# Stepwise replacements in a nanobody designed against a DUF4325 domain-containing protein

The starting design was a 118-residue nanobody (VHH) modelled against the helices and loops of a DUF4325 domain-containing protein from Pseudomonadota. All structures and binding effects described here were computed, and none was measured.

Target: MKQSVVNVARDFSRYPAGRYLEDGPASGQAFRDKFLLPSLKEAKGLTIELDGTRGYGSSFLEEAFGGAVREGFAPATVTQTFTLISEDNSLVAEIHDYINHGSDPE

Starting design: EVQLVESGGGLVQPGGSLTLSCAASGFTFSLYSMAWYRQAPGKKRELVAGIIGDSFPQYMDSVKGRFTISRDNAKNSVYLQMNSLRAEDTAVYYCAAADLDSAEWDYWGQGTLVTVSS

A model of the two together, with the target as the first chain:
């Protein structure tokens, strides 16, 4: 069976960076709005392949994934919707931390 | 060589409408994100609207509901339809492009002037 798949490097940017749209063409807001929110609104799972970029900015990751929580989706829903694929276990852990703290101040 | 050429600027009354065009060449247009920026006298250049990837439009709050960005990949062009224009929209409008390998908008046009005045 086939789940929808997004490869960040192939389908979005090899340089994901910046928090908001005005920060650049490959911001966390842009990734969240294009790929994450549609899956959450449709309640359809999405596999996200994270390897192949030249790295990830912390503001990018926090706005994309923590920002999904701020858009009104519970952390458990966001975690269950997105299957994160990476050889870097610390990257996956960092993203889950942003999801779990998406509603925290600062 | 990448070239972006804006056109369609001019003088328009408040409440009026204007369509800007940006003709692109020198790259595979459908693979690039495109944006419109503007710069008013004495101000920083600011994002107006963008199409991220092939067809995902995004707008800054100041223009949402009034401006529409679109692209025509067959004509290698991106457009900005501007309605309900206000004096604060007066600026030089720039077309910008970035590919998947860019964290920044790497290609810019020369700009087209829009003046909104009575």
């Amino acid at each position: 069976m086939k789940q929808s798949v997004v490869n960040v490097a192939r389908d979005f940017s090899r340089y994901p960076a910046g928090r908001y749209l005005e920060d650049g063409p490959a911001s966390g807001q842009a990734f969240r709005d294009k790929f994450l929110l549609p899956s959450l609104k449709e309640a359809k799972g999405l596999t996200i392949e994270l390897d192949g970029t030249r790295g990830y900015g912390s503001s990018f990751l926090e706005e994309a994934f923590g920002g999904a929580v701020r858009e009104g989706f519970a952390p458990a829903t966001v975690t269950q919707t997105f299957t994160l694929i990476s050889e870097d276990n610390s990257l996956v852990a960092e993203i889950h931390d942003y999801i779990n703290h998406g509603s925290d101040p600062e | 060589e990448v070239q972006l050429v804006e056109s369609g600027g001019g003088l328009v009354q408040p409440g009026g409408s204007l369509t800007l065009s940006c003709a692109a060449s020198g790259f595979t247009f459908s693979l690039y994100s495109m944006a419109w920026y503007r710069q008013a006298p004495g101000k920083k250049r600011e994002l107006v609207a963008g199409i991220i990837g092939d067809s995902f439009p995004q707008y800054m709050d100041s223009v949402k509901g009034r401006f529409t960005i679109s692209r025509d990949n067959a004509k290698n062009s991106v457009y900005l339809q501007m309605n309900s224009l206000r004096a604060e929209d007066t600026a030089v409008y720039y077309c910008a492009a970035a590919d998947l390998d860019s964290a920044e908008w790497d290609y810019w046009g020369q700009g087209t002037l829009v003046t909104v005045s009575s």

Residues are numbered sequentially along each chain, without an antibody scheme. From the binder's CDR2, Ile52 lay against target Ala30 and made a backbone hydrogen bond to Lys34, while Phe56 rested on target Asp33 and Lys34. Gln58 and framework Leu47 met target Leu21. In CDR3, Leu100 hydrogen-bonded through its backbone to target Ser13 and Arg14, Asp101 formed a salt bridge with Arg14, and Ala103 touched target Tyr15. Binder Ala98 and Trp105 lay against target Pro25.

Each step was applied to the working design, the best obtained up to that point, and compared with it.

## Step 1: F56Y and Q58H

With F56Y and Q58H in CDR2, predicted binding was far weaker. Phe56 had covered target Asp33 and Lys34, and Gln58 had touched Leu21, but the variant could not be placed reliably. The effects of the added hydroxyl and the imidazole could not be separated, and both were discarded.

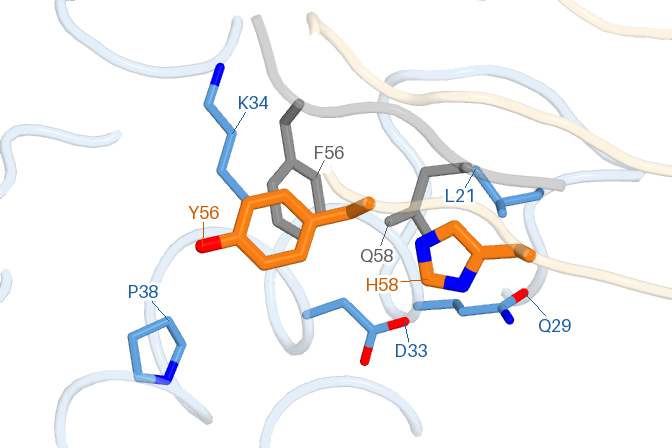
F56Y and Q58H near target Leu21, Asp33 and Lys34, with old side chains in gray, new ones in orange and target residues in blue. In every panel, a dashed line is a polar contact in that particular model; the text counts only contacts that most of the models share.

## Step 2: W105R

Computed binding went down sharply with the CDR3 replacement W105R. The indole had lain on target Pro25, and with arginine no dependable pose emerged. Aromatic faces pair well with proline rings, which a flexible, charged chain probably could not imitate. Trp105 was retained.

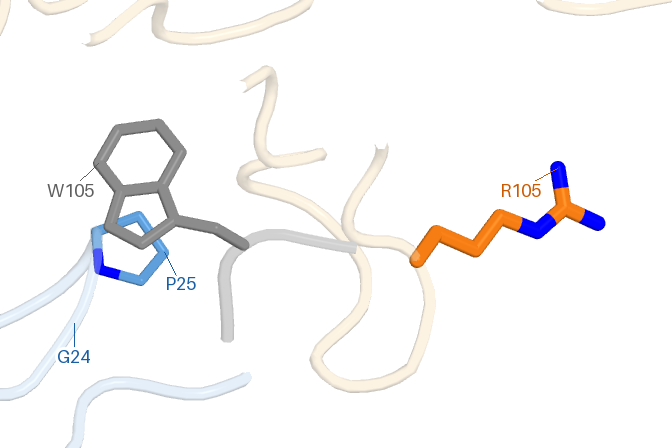
W105R, laid onto the earlier design's pose, beside target Gly24 and Pro25.

## Step 3: A103L

A103L in CDR3 greatly reduced predicted binding and was rejected. The alanine methyl had sat against target Tyr15, whereas leucine left the binder's placement uncertain. There may have been too little room for a branched side chain.

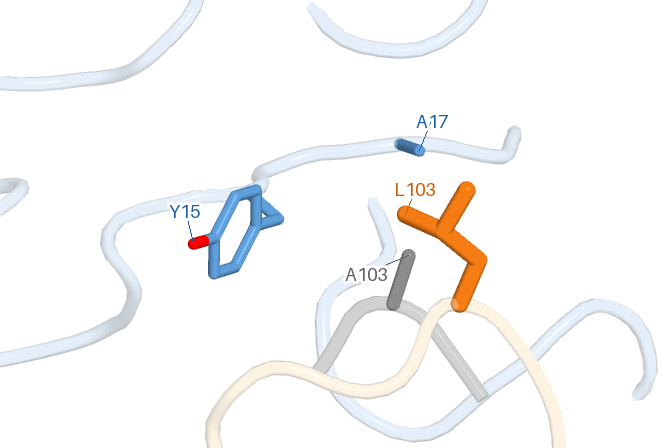
A103L with target Tyr15 and Ala17.

## Step 4: A103G

A103G made the design less likely to bind, by the model. Again no reliable pose was found. Glycine removed the methyl that met target Tyr15 and may have loosened the loop. Together with the leucine result, this suggested a need for a small side chain, and Ala103 stayed.

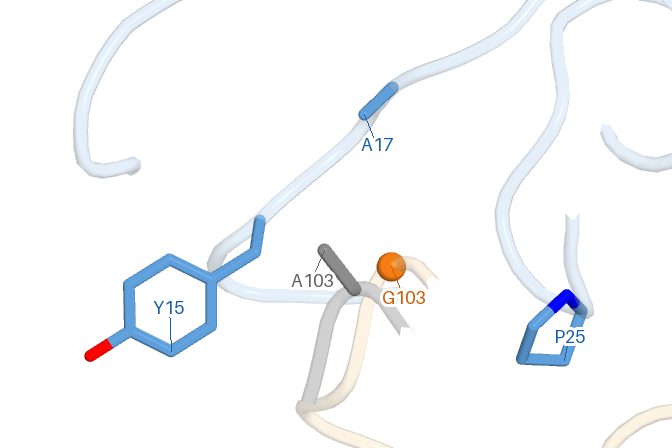
A103G near target Tyr15, Ala17 and Pro25.

## Step 5: Q58M

Predicted binding was improved by Q58M in CDR2. Glutamine had touched only target Leu21, whereas methionine also reached Gln29, Ala30 and Asp33. Its flexible, nonpolar chain probably fitted the carbon atoms of these helical residues better than an amide did.

Elsewhere, binder Ser33, Leu47 and Ile52 gained contact with target Pro25, Glu22 and Leu21, respectively, although Leu100 lost its backbone bond to target Arg14. Met58 entered the working design.

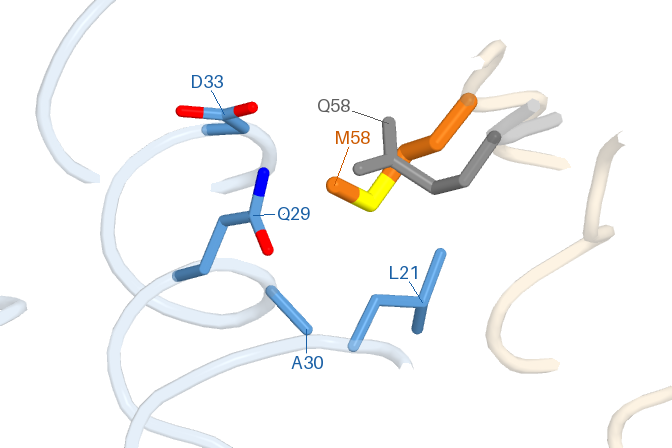
Q58M among target Leu21, Gln29, Ala30 and Asp33.

## Step 6: L100K

The CDR3 replacement L100K gave stronger predicted binding and was carried forward. Lysine preserved the backbone hydrogen bond to target Ser13 and added a bond to the backbone of target Ala9. Its long chain ends in a donor that leucine lacks, which may have suited this polar site.

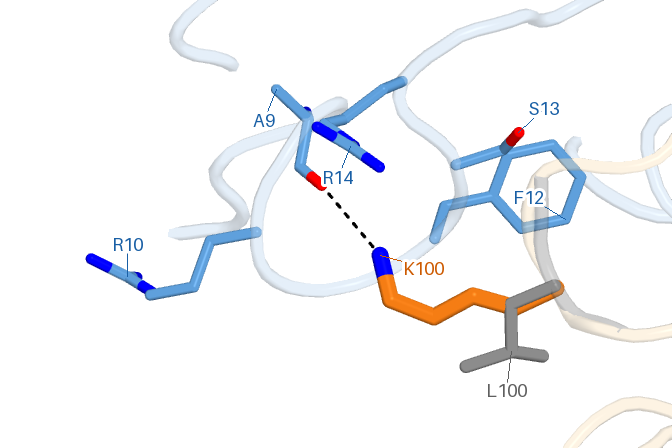
L100K beside target Ala9, Ser13 and Arg14.

## Step 7: A98G and E104K

Combining A98G and E104K in CDR3 left predicted binding essentially unchanged. Glycine gave up most of the contact with target Pro25, while lysine, like glutamate, only grazed target Asp23, Gly24 and Pro25. Either both replacements mattered little or their effects cancelled. The pair was not adopted.

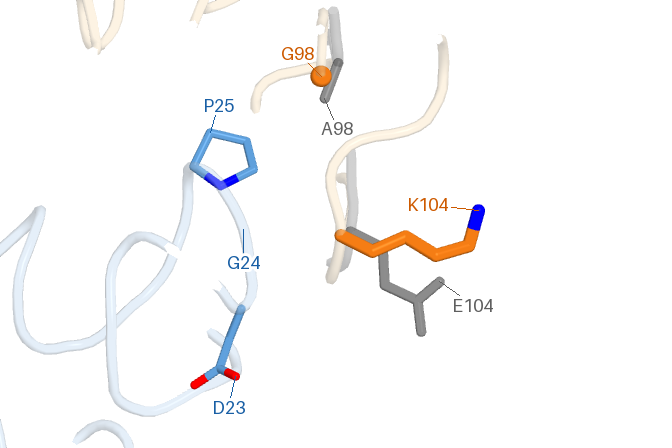
A98G and E104K with target Asp23, Gly24 and Pro25.

## Step 8: S102G and E104R

Computed binding stayed about level with S102G and E104R in CDR3, and neither was kept. Both positions remained at the fringe of the interface near target Pro25. Binder Lys100 lost its bonds to target Ala9 and Ser13, while Asp101 gained a backbone bond to Ser13, suggesting that the loop could trade hydrogen bonds at little cost.

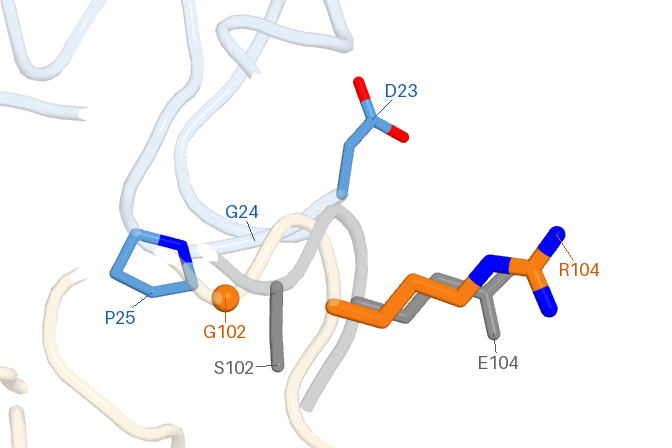
S102G and E104R near target Asp23, Gly24 and Pro25.

## Step 9: S102A

S102A made no appreciable difference to predicted binding. Serine and alanine alike only brushed target Pro25 and Ala26, so the hydroxyl apparently contributed little. The working design kept Ser102.

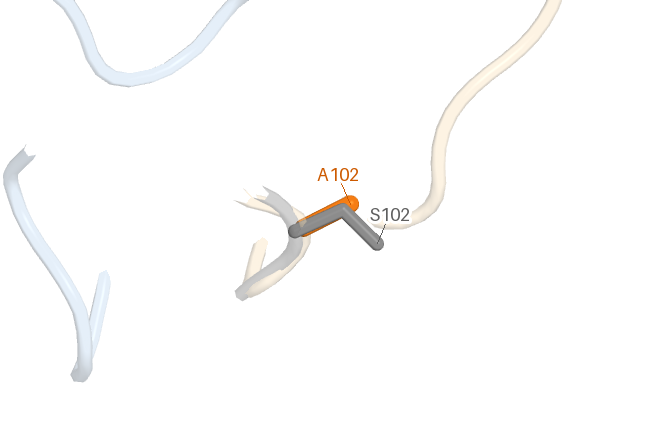
S102A, with no target residue close enough to be drawn.

## Step 10: P57A and E104K

Computed binding went up when P57A in CDR2 was paired with E104K in CDR3, and both were adopted. Position 57 had no persistent target contact before or after, and position 104 still only skimmed target Asp23, Gly24 and Pro25. The contacts therefore did not explain the gain. A freer CDR2 backbone or a positive charge near Asp23 might have helped, but neither replacement was tested alone, and earlier pairs with a basic residue at 104 had brought no gain.

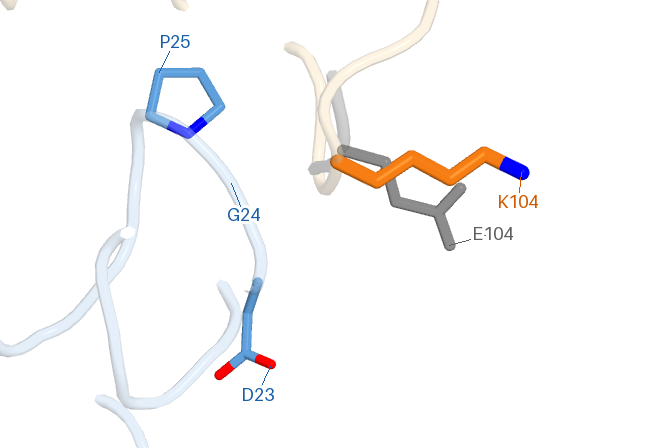
E104K beside target Asp23, Gly24 and Pro25.

## Step 11: D106T

With D106T in CDR3, the design was about as likely to bind as before, by the model. Neither residue made lasting contact with the target, consistent with this charge mattering little. Asp106 remained.

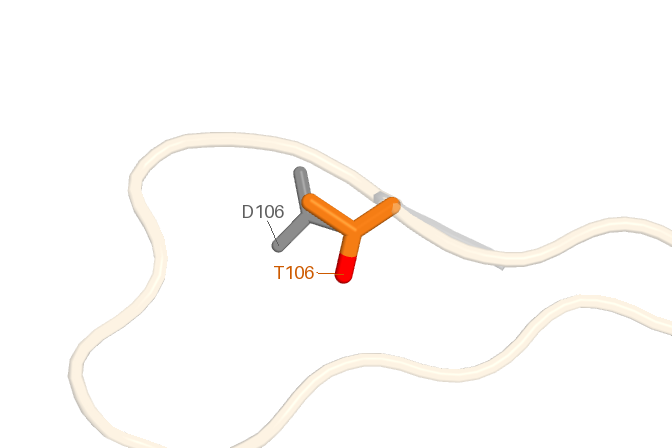
D106T, with no target residue near enough to appear.

## Step 12: K100D

Predicted binding was reduced by K100D, which was discarded. The backbone bond to target Ser13 gave way to a marginal contact, and neighbouring binder Asp101 lost both its packing against target Arg14 and its bond to that residue's backbone. A second carboxylate beside Asp101 may have shifted this part of CDR3.

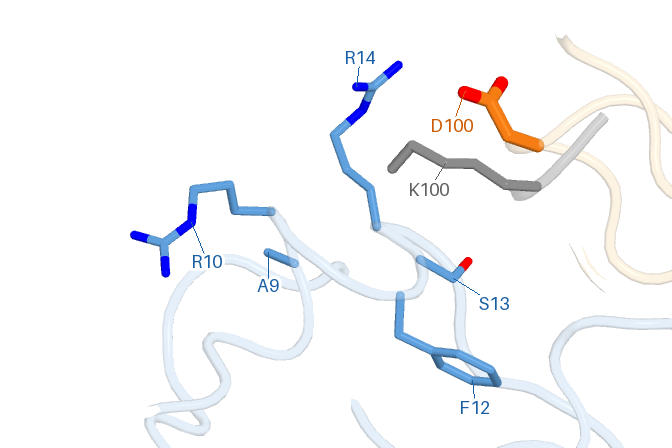
K100D near target Ala9, Ser13 and Arg14.

## Step 13: M58H

M58H made predicted binding much weaker. Histidine still touched target Leu21 but no longer reached Gln29, Ala30 or Asp33, and binder Trp105 lost its own packing against Leu21. The rigid, polar ring seemed unable to span the patch, and may also have contributed to the loss in step 1. Met58 was retained.

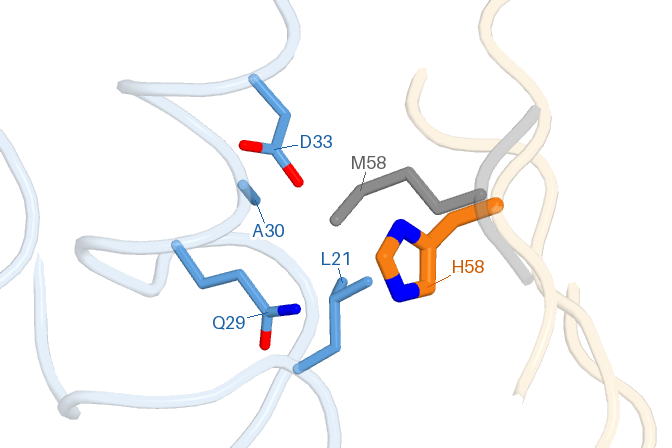
M58H among target Leu21, Gln29, Ala30 and Asp33.

## Step 14: G53Y and D101G

Computed binding fell steeply with G53Y in CDR2 and D101G in CDR3. Gly53 had scarcely reached target Lys34, whereas tyrosine lay against target Phe12 and hydrogen-bonded to its backbone. Gly101, however, only grazed target Tyr15, having lost the salt bridge and packing with Arg14 and the hydrogen bonds to Ser13 and Arg14. Binder Lys100 also lost its bond to Ser13. Removal of this polar network was the likelier cause, although the replacements were not tested separately. Neither was kept.

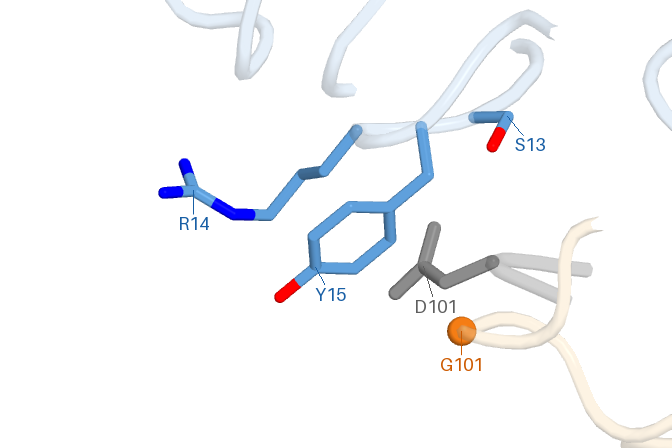
D101G with target Ser13, Arg14 and Tyr15.

## Step 15: K100P

K100P weakened predicted binding and was rejected. Proline, which restricts the backbone and has no amide hydrogen, lost the bond to target Ser13 and made no stable contact in its place. Binder Asp101 again lost packing and a hydrogen bond with target Arg14. The resemblance to K100D suggested that position 100 helped to align its neighbour.

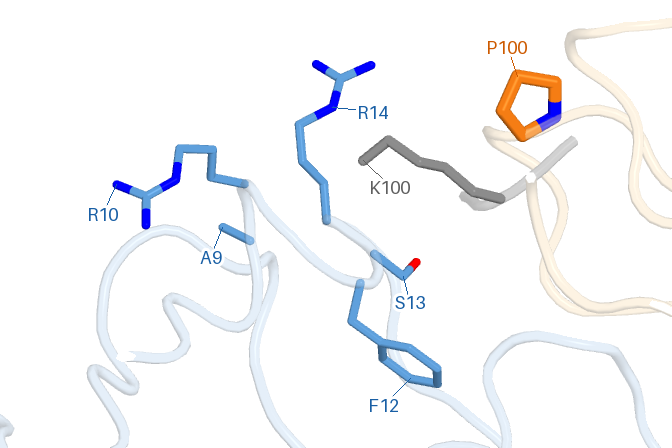
K100P beside target Ala9, Ser13 and Arg14.

## Step 16: W105N

W105N left the design far less likely to bind, by the model. Tryptophan had spread across target Leu21, Gly24 and Pro25 and hydrogen-bonded to the Leu21 backbone, while the asparagine variant had no trustworthy pose. Asparagine and arginine can both donate hydrogen bonds, so the broad ring was probably what they lacked. Trp105 stayed.

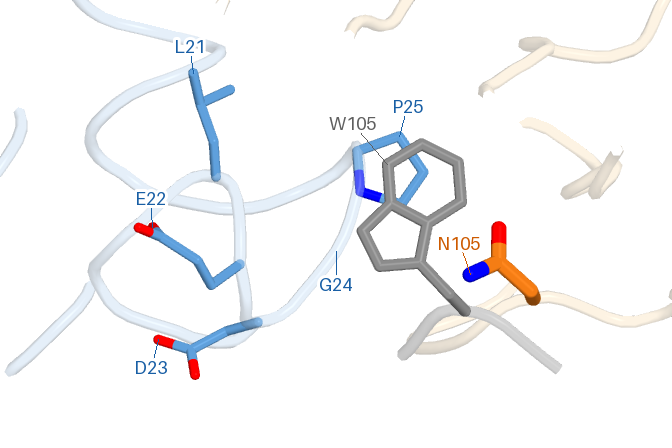
W105N near target Leu21, Gly24 and Pro25.

## The design with P57A, Q58M, L100K and E104K

The best design overall was the one reached at step 10. It carried P57A, Q58M, L100K and E104K, its interface was modelled with confidence, and its predicted binding was far stronger than that of the starting design.

Final design: EVQLVESGGGLVQPGGSLTLSCAASGFTFSLYSMAWYRQAPGKKRELVAGIIGDSFAMYMDSVKGRFTISRDNAKNSVYLQMNSLRAEDTAVYYCAAADKDSAKWDYWGQGTLVTVSS

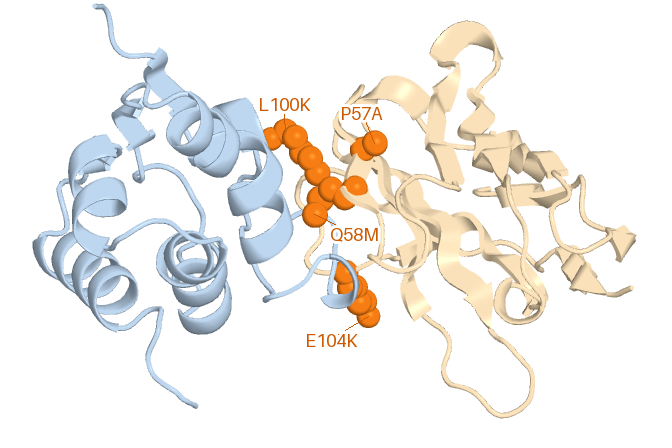
The whole final complex, with the target in pale blue, the binder in pale orange and side chains that differ from the start as orange spheres.

## What the predictions favored

The predictions favored broad coverage of the target surface around Leu21 and Pro25. This came from a large aromatic residue at binder position 105 and a long, flexible, nonpolar one at 58, where methionine reached from target Leu21 to Gln29, Ala30 and Asp33. Binder Ser33, Leu47, Ile52, Phe56 and Ala98 supplied surrounding contacts, and framework Tyr37 and Leu47 hydrogen-bonded to target Glu22, although none of these was tested alone.

At the target loop from Ser13 to Tyr15, the preferred binder had aspartate at 101 to pair with Arg14, lysine at 100 with its backbone bonded to Ser13, and alanine at 103 against Tyr15. Peripheral positions 102, 104 and 106 appeared tolerant, and Ala57 and Lys104 were supported only as a pair.

The predictions argued against arginine or asparagine at 105, histidine at 58, aspartate or proline at 100, and leucine or glycine at 103. They also disfavored giving up Asp101, even when a new aromatic contact formed elsewhere.